The binder, an antibody Fv, covered a surface made of a helix, a strand and neighbouring loops on the S4 RNA-binding domain of tyrosine--tRNA ligase from Gluconobacter oxydans. All structures and binding effects here were computed estimates and would need experimental confirmation.

Target sequence: LPAFRVFQEAGLAASGGEARRLIRGGGGRVNDVVVSDENQTFTLDDLRDGVLKVSYGKKKHILLRPV

Starting design: VH: QVQLPESGPRLVKPSETLSLTCSVSGESISNGFYAWTWIRQHPGKGLEWIGNINYRGTTKYSPSLKTRLTISIDTSKNQFYLRLNSATAADTAVYYCARQVNYELEIGLVIRYIDVWGQGTTVTVSS VL: DIVMTQSPLSLPVTPGEPASISCRSSQSLLQSGGKSNLDWYLQKPGQSPQLLIYLTSFRASGVPDRFSGSGSGTYFTLKISRVEAEDVGVYYCMQGTHSPYTFGQGTKVEIK

In silico complex, binder last:
């Protein structure tokens, strides 16, 4: 599950292209760490308290959990 | 590249068990953001979702097949399996394994869609 | 079980023209946040299905922008703005909101 898809599906970017540009520009964070590779993948090891925190700047974030 | 080849007997006799294996390559089957899914397509007809299994081994089954159906996972082999007991001619179909994206956003929205399909394997149930 | 009904079931098309397929569900597919788990798959002749559109309107990777999806709740549409010869095959909608997940009957798109 690549980072750009997660940002798009979480509603932090309107398209896959916007999500890729957001990540390359340093505007996206996962677990409060900047993501620079739009194709970075995440696994269960990335969960903190059972969730993955996905953020755009300081203003917006969404929590994801496996189901 | 993720690939999902199906394997198993192509001919099954009535009343016997239909057994299939999906061998996942290109990623770990233990990924928590996916459910591992079986879907079938009867001759000349549409698609039918059969059931899935998640990273914890939790299954969901189609109610029409539930009493005959077992889906299982073996993470050491990176495989998941379909067993359908008491096969009849109505079980003749192309069987697909598939990867289903499956996770929840904090607002109660579940992201769920099938993004990778296997090539399919034809199983015939006949005397 | 949610019944998914596609219209039309057969759609002969001329290359370069638009095409539209509808999908109706017997129950609402809305989740929290106003999203519906309604996907579109294309099965080209002799091939496995492939994802085109998910969550009503998101294009899958590699899907050309001539494909678009819209709708909400119980009524959904797949549009192809300019049909190409490679677009032939059977299109299926699928709902993923309520288990068991169910497909429409399929719409066969072919060149006339």
């Amino acid at each position: 599950l690549p980072a750009f898809r997660v940002f798009q599906e979480a509603g932090l970017a309107a398209s896959g292209g916007e999500a890729r540009r957001l990540i390359r520009g340093g505007g996206g964070r996962v677990n409060d760490v900047v993501v620079s590779d739009e194709n970075q993948t995440f696994t269960l090891d990335d969960l903190r308290d059972g969730v993955l925190k996905v953020s755009y700047g300081k203003k917006k974030h969404i929590l994801l959990r496996p189901v | 590249q993720v690939q999902l080849p199906e394997s198993g007997p192509r001919l099954v006799k009535p009343s016997e068990t239909l057994s299939l294996t999906c061998s996942v390559s290109g990623e770990s089957i233990s990924n928590g953001f996916y459910a591992w899914t079986w879907i079938r397509q009867h001759p000349g007809k549409g698609l039918e979702w059969i059931g899935n299994i998640n990273y914890r081994g939790t299954t969901k089954y189609s109610p029409s097949l539930k009493t005959r159906l077992t889906i299982s996972i073996d993470t050491s082999k990176n495989q998941f399996y379909l067993r359908l007991n008491s096969a009849t001619a109505a079980d003749t179909a192309v069987y697909y394994c598939a990867r289903q994206v499956n996770y929840e956003l904090e607002i109660g929205l579940v992201i769920r869609y099938i993004d990778v399909w296997g090539q399919g394997t034809t199983v015939t149930v006949s005397s | 079980d949610i019944v998914m009904t596609q219209s039309p079931l057969s759609l002969p098309v001329t290359p370069g023209e638009p095409a539209s397929i509808s999908c109706r569900s017997s129950q609402s597919l809305l989740q929290s946040g106003g999203k519906s788990n309604l996907d579109w798959y294309l099965q080209k002749p002799g091939q496995s299905p492939q994802l085109l559109i998910y969550l009503t309107s998101f294009r899958a990777s590699g899907v050309p922008d001539r494909f678009s999806g819209s709708g909400s709740g119980t009524y959904f549409t797949l549009k192809i703005s300019r049909v190409e010869a490679e677009d032939v095959g059977v299109y299926y909608c699928m709902q993923g909101t309520h288990s068991p997940y169910t497909f429409g009957q399929g719409t066969k798109v072919e060149i006339k």

Binder residues carry H: (heavy chain) or L: (light chain), and target residues have no prefix. Numbering is sequential along each chain.

## Design 1

The starting design received H:Asn54Phe and L:Ser61Asn. H:Asn54 had hydrogen-bonded to the Val67 backbone, and L:Ser61 to Arg5. The variant was expected to bind more weakly than the start. The phenylalanine rested against Val67 and the asparagine only grazed Arg5, so losing either hydrogen bond may have mattered.

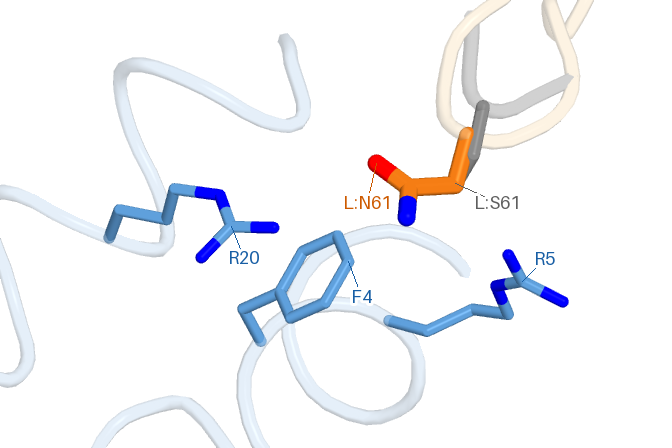
L:Ser61Asn near Phe4, Arg5 and Arg20, with the old side chain gray, the new one orange and target residues blue. These views use one predicted model apiece and draw its polar contacts as dashes; the description keeps to bonds found in a majority of the models.

## Design 2

H:Glu104Tyr and H:Leu105Ser altered CDR-H3, where the glutamate had paired backbones with Arg65 and touched Val67, and the leucine had contacted Ala10, Ile62 and Leu64. The change hurt predicted binding. The backbone pairing survived, but the serine reached only Ile62, perhaps leaving a hydrophobic patch poorly covered.

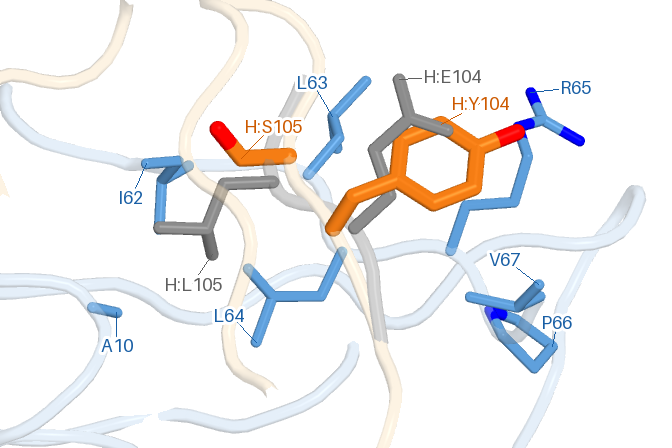
H:Glu104Tyr and H:Leu105Ser beside Ala10, Ile62, Leu64, Arg65 and Val67.

## Design 3

H:Tyr103Phe removed the hydroxyl from a residue that lay against Leu1 and Leu64 and hydrogen-bonded to Glu9. This pushed predicted binding downward. The ring kept both leucine contacts, making the lost Glu9 bond the likely cause, although the bond between L:Ser61 and Arg5 also disappeared.

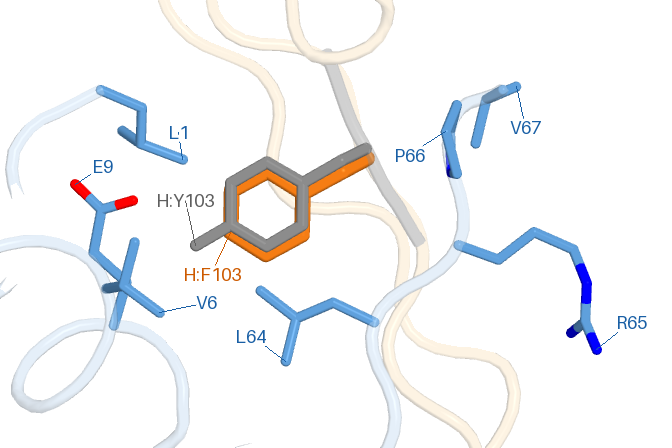
H:Tyr103Phe with Leu1, Glu9 and Leu64.

## Design 4

L:Tyr54Phe trimmed a framework tyrosine that both touched and hydrogen-bonded to Glu9. The predicted affinity was about level, and the starting design stayed the best. The phenylalanine lay against Arg5 and Glu9, suggesting that ring contact could make up for this hydroxyl.

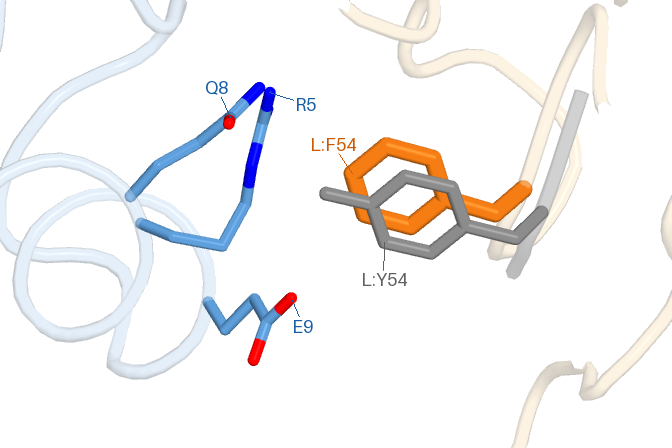
L:Tyr54Phe with Arg5, Gln8 and Glu9.

## Design 5

H:Ser30Asn and H:Ile111Asp replaced residues that had only brushed Leu44 and Glu9, respectively. Incorporating them was predicted to reduce affinity sharply. No reliable pose emerged, so repulsion between the aspartate and Glu9 remained only a possible explanation.

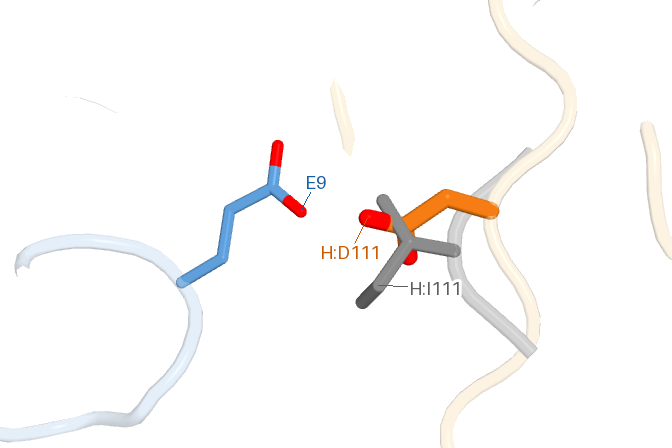
H:Ile111Asp near Glu9.

## Design 6

H:Tyr113Glu was paired with L:Phe58Tyr. H:Tyr113 had touched and hydrogen-bonded to Glu9, while L:Phe58 had rested on Gln8 and Glu9. One would have expected this variant to bind far more weakly than the best design so far. Its placement was uncertain, but trading a hydrogen-bond donor for a negative charge beside Glu9 was plausibly unfavorable.

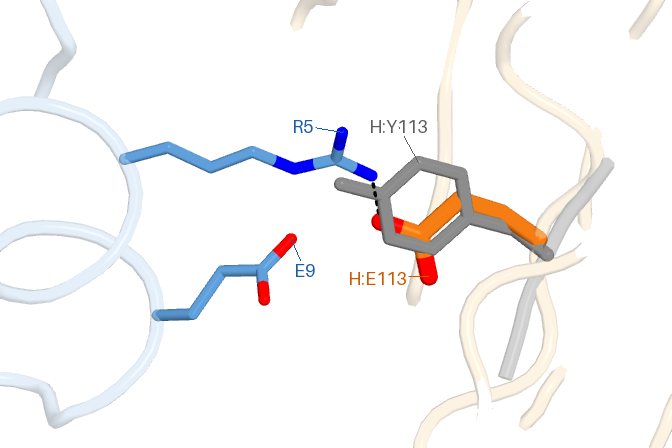
H:Tyr113Glu near Arg5 and Glu9.

## Design 7

H:Phe33Leu came with L:Tyr54His. The phenylalanine had spanned Leu1, Phe42, Thr43 and Pro66, and the tyrosine had engaged Glu9. The change lowered modelled binding. The histidine still hydrogen-bonded to Glu9 but no longer lay against it, and the leucine reached only Leu1. Reduced packing at either site could have been responsible.

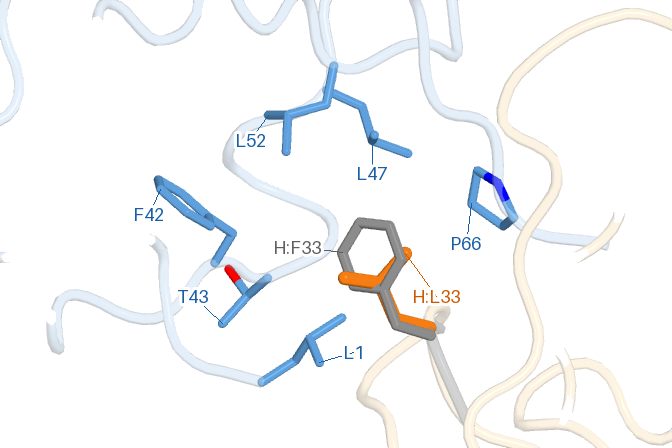
H:Phe33Leu with Leu1, Phe42, Thr43 and Pro66.

## Design 8

H:Leu109Asp changed a CDR-H3 residue with no persistent target contact. It pushed predicted binding upward and was carried forward in the new best design so far. The aspartate made no lasting contact either, so the contacts did not explain the gain.

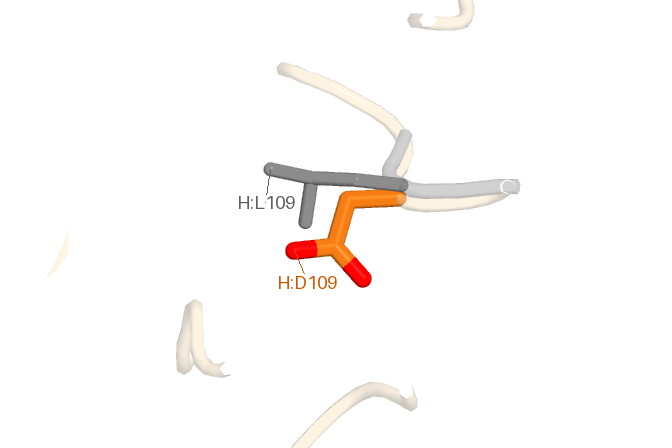
H:Leu109Asp, with no target residue close enough to be drawn.

## Design 9

H:Phe33Asp and H:Leu105Val were made on the updated design, where H:Phe33 touched Leu1, Phe42, Thr43 and Leu64, and H:Leu105 touched Ala10 and Leu64. The variant gave a large predicted affinity loss. It had no dependable pose; a charge and a shorter side chain probably suited these largely nonpolar patches poorly.

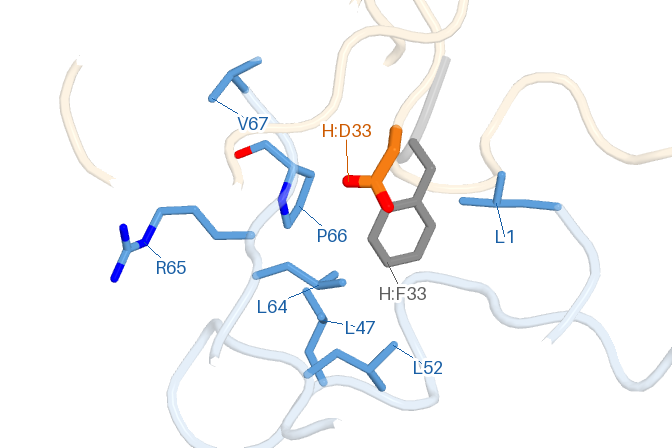
H:Phe33Asp laid onto the earlier design's pose, near Leu1, Leu52, Leu64 and Pro66.

## Design 10

H:Phe33Met and H:Leu105Lys replaced the same two residues, which shared contact with Leu64. Incorporating them was predicted to cut affinity greatly. The methionine shifted to Leu52 and Pro66, while the lysine lay along Ala10, Ile62 and Leu64. Losing the ring or placing a charge among hydrophobic residues may have been costly.

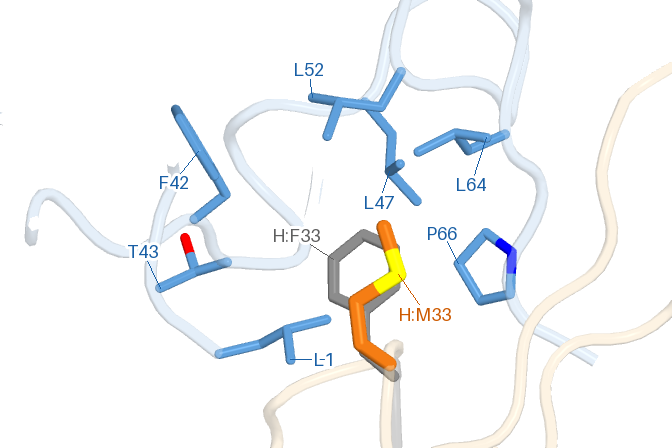
H:Phe33Met with Leu1, Phe42, Leu52, Leu64 and Pro66.

## Design 11

H:Leu105Ile and L:Phe58Gln altered the leucine on Ala10 and Leu64 and the ring on Gln8 and Glu9. The variant was expected to bind much more weakly than the best design so far. The isoleucine touched Ile62 and Leu64 but missed Ala10, and the glutamine hydrogen-bonded to Gln8. H:Phe33 also left Phe42 and Leu64, suggesting a wider disturbance of the fit.

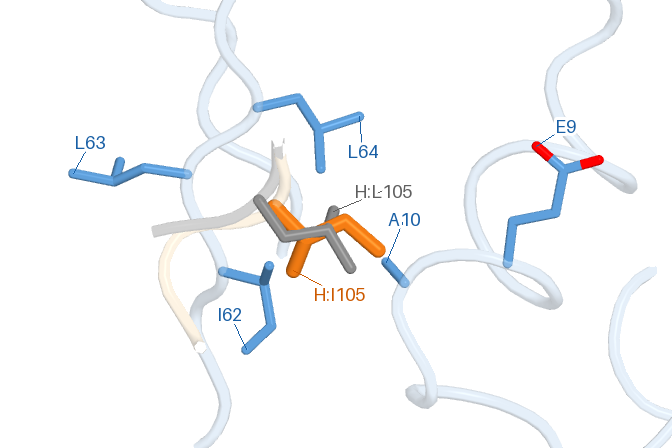
H:Leu105Ile with Ala10, Ile62 and Leu64.

## Design 12

H:Val110Ile, at a position that grazed Val67, was combined with L:Tyr54Phe, at the tyrosine bonded to Glu9. The change helped predicted binding, and both mutations were carried forward. The isoleucine still only skimmed Val67, the phenylalanine lay against Arg5 and Glu9, and H:Tyr34 gained packing with Leu1. L:Tyr54Phe alone had been about neutral on the starting design, so the gain may have involved H:Ile110 or the combination.

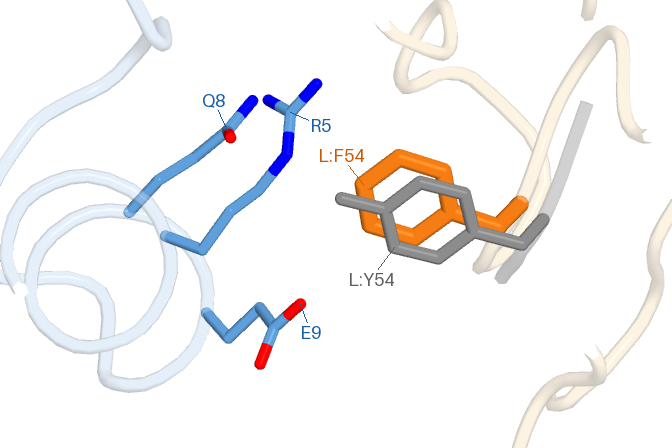
L:Tyr54Phe beside Arg5, Gln8 and Glu9.

## Design 13

H:Tyr103Phe was tried on this newer background, where the tyrosine still contacted Leu1 and Leu64 and bonded to Glu9. It drove predicted binding steeply downward. Again the leucine contacts remained and the hydrogen bond vanished. The hydroxyl may have mattered more now that L:Phe54 could not donate a bond to Glu9.

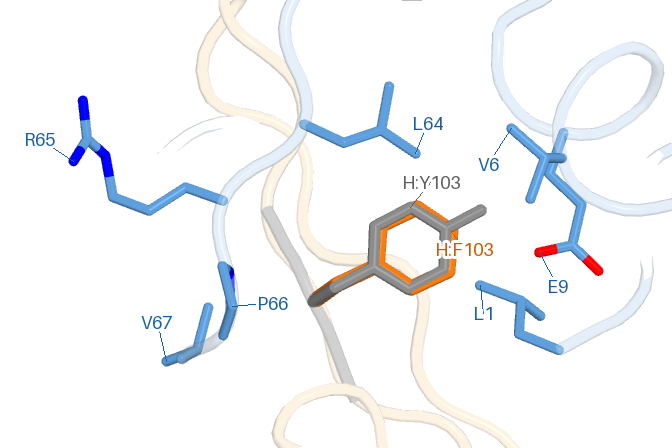
H:Tyr103Phe beside Leu1, Glu9 and Leu64.

## Design 14

H:Ile111Phe enlarged a side chain that by now rested against Glu9. The result was a large predicted affinity loss. The ring still touched Glu9, but CDR-H1 contacts rearranged: H:Phe33 lost Phe42, H:Tyr34 lost its packing with Leu1, and H:Asn31 moved from Phe42 to Thr43 and Leu44. The extra bulk may have shifted the binder.

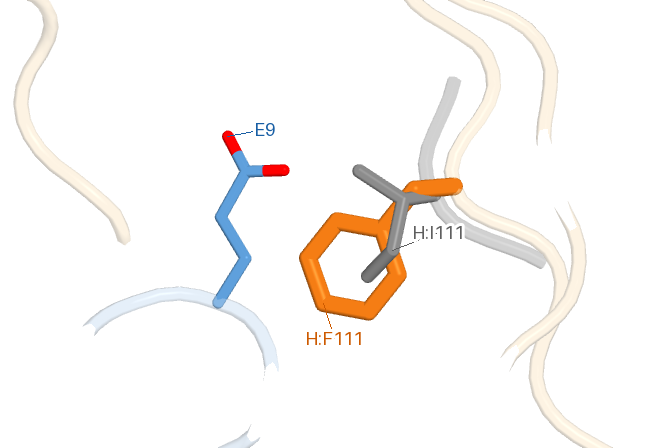
H:Ile111Phe beside Glu9.

## Design 15

H:Glu104Ser and H:Tyr113Glu replaced the backbone partner of Arg65 and a hydrogen-bond donor to Glu9. Incorporating them was predicted to reduce affinity. The serine kept the backbone pairing and added a hydrogen bond to the Arg65 backbone. H:Glu113 formed a salt bridge with Arg5 but sat close to Glu9, where repulsion and the lost tyrosine contacts may have outweighed it.

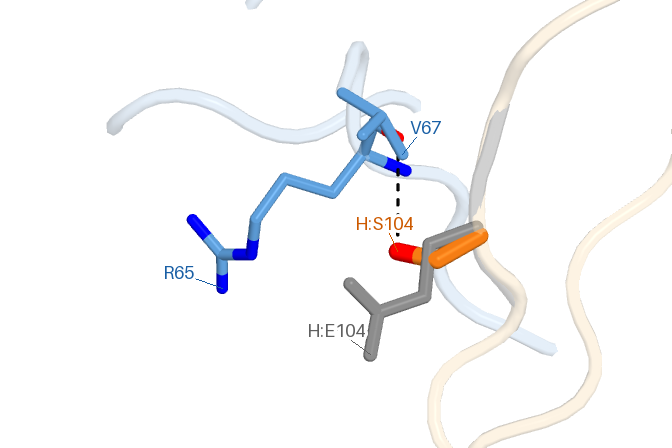
H:Glu104Ser with Arg65 and Val67.

## Design 16

H:Ile107Thr changed a residue lying against Ile62, and L:Tyr101Phe one without consistent target contact. The variant was expected to bind more tightly than the best design so far, and both mutations were kept. The threonine only brushed Ile62, and the phenylalanine made no stable contact. However, H:Asn102 gained a hydrogen bond to the Val67 backbone and H:Glu104 a salt bridge with Arg65. CDR-H3 may have settled better, though neither mutation could be credited alone.

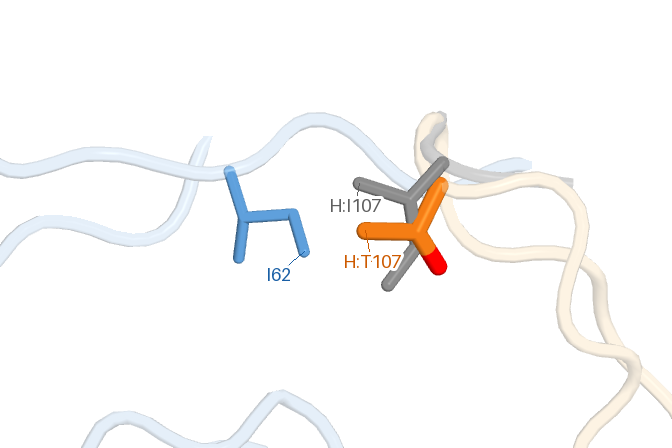
H:Ile107Thr beside Ile62.

## Design 17

H:Asn31Asp altered a residue at the fringe of Phe42 and Thr43, and L:Ser61Tyr replaced the serine bonded to Arg5. The change hurt predicted binding. The aspartate stayed peripheral and the tyrosine merely skimmed Arg5. As in design 1, losing the serine's hydrogen bond was a plausible cause.

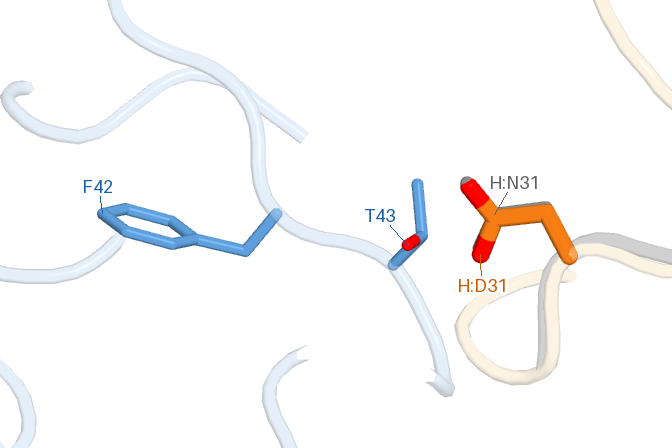
H:Asn31Asp near Phe42 and Thr43.

## What the predictions favored

Design 16 was the overall best, with a confidently modelled interface and predicted binding far better than at the start. It carried H:Ile107Thr, H:Leu109Asp, H:Val110Ile, L:Tyr54Phe and L:Tyr101Phe.

Final design: VH: QVQLPESGPRLVKPSETLSLTCSVSGESISNGFYAWTWIRQHPGKGLEWIGNINYRGTTKYSPSLKTRLTISIDTSKNQFYLRLNSATAADTAVYYCARQVNYELETGDIIRYIDVWGQGTTVTVSS VL: DIVMTQSPLSLPVTPGEPASISCRSSQSLLQSGGKSNLDWYLQKPGQSPQLLIFLTSFRASGVPDRFSGSGSGTYFTLKISRVEAEDVGVYYCMQGTHSPFTFGQGTKVEIK

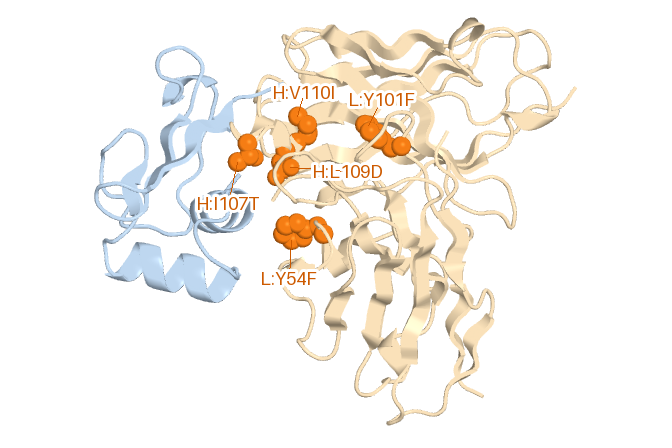
The final complex, with the target pale blue, the binder pale orange and side chains that differ from the start as orange spheres.

Around Glu9, the predictions favored neutral hydrogen-bond donors at H:Tyr103 and H:Tyr113, with packing from H:Ile111 and L:Phe54, and L:Phe58 on neighbouring Gln8. The evidence was clearest for the H:Tyr103 hydroxyl, whereas the L:Tyr54 hydroxyl was dispensable.

On the nonpolar surface, they favored an aromatic H:Phe33 over Leu1, Phe42, Thr43 and Leu64, and H:Leu105 against Ala10, Ile62 and Leu64. Every replacement at these positions fared worse, though always alongside another mutation. H:Glu104 and H:Glu106 paired backbones with the target strand, while small polar side chains suited its end and the helix: H:Asn54 and H:Asn102 at the Val67 backbone, and L:Ser61 at Arg5.

The gains came from designs that preserved this core and altered its edges. The predictions argued for avoiding negative charges near Glu9, extra bulk at H:Ile111, larger residues at L:Ser61, and smaller or charged side chains on the hydrophobic patches.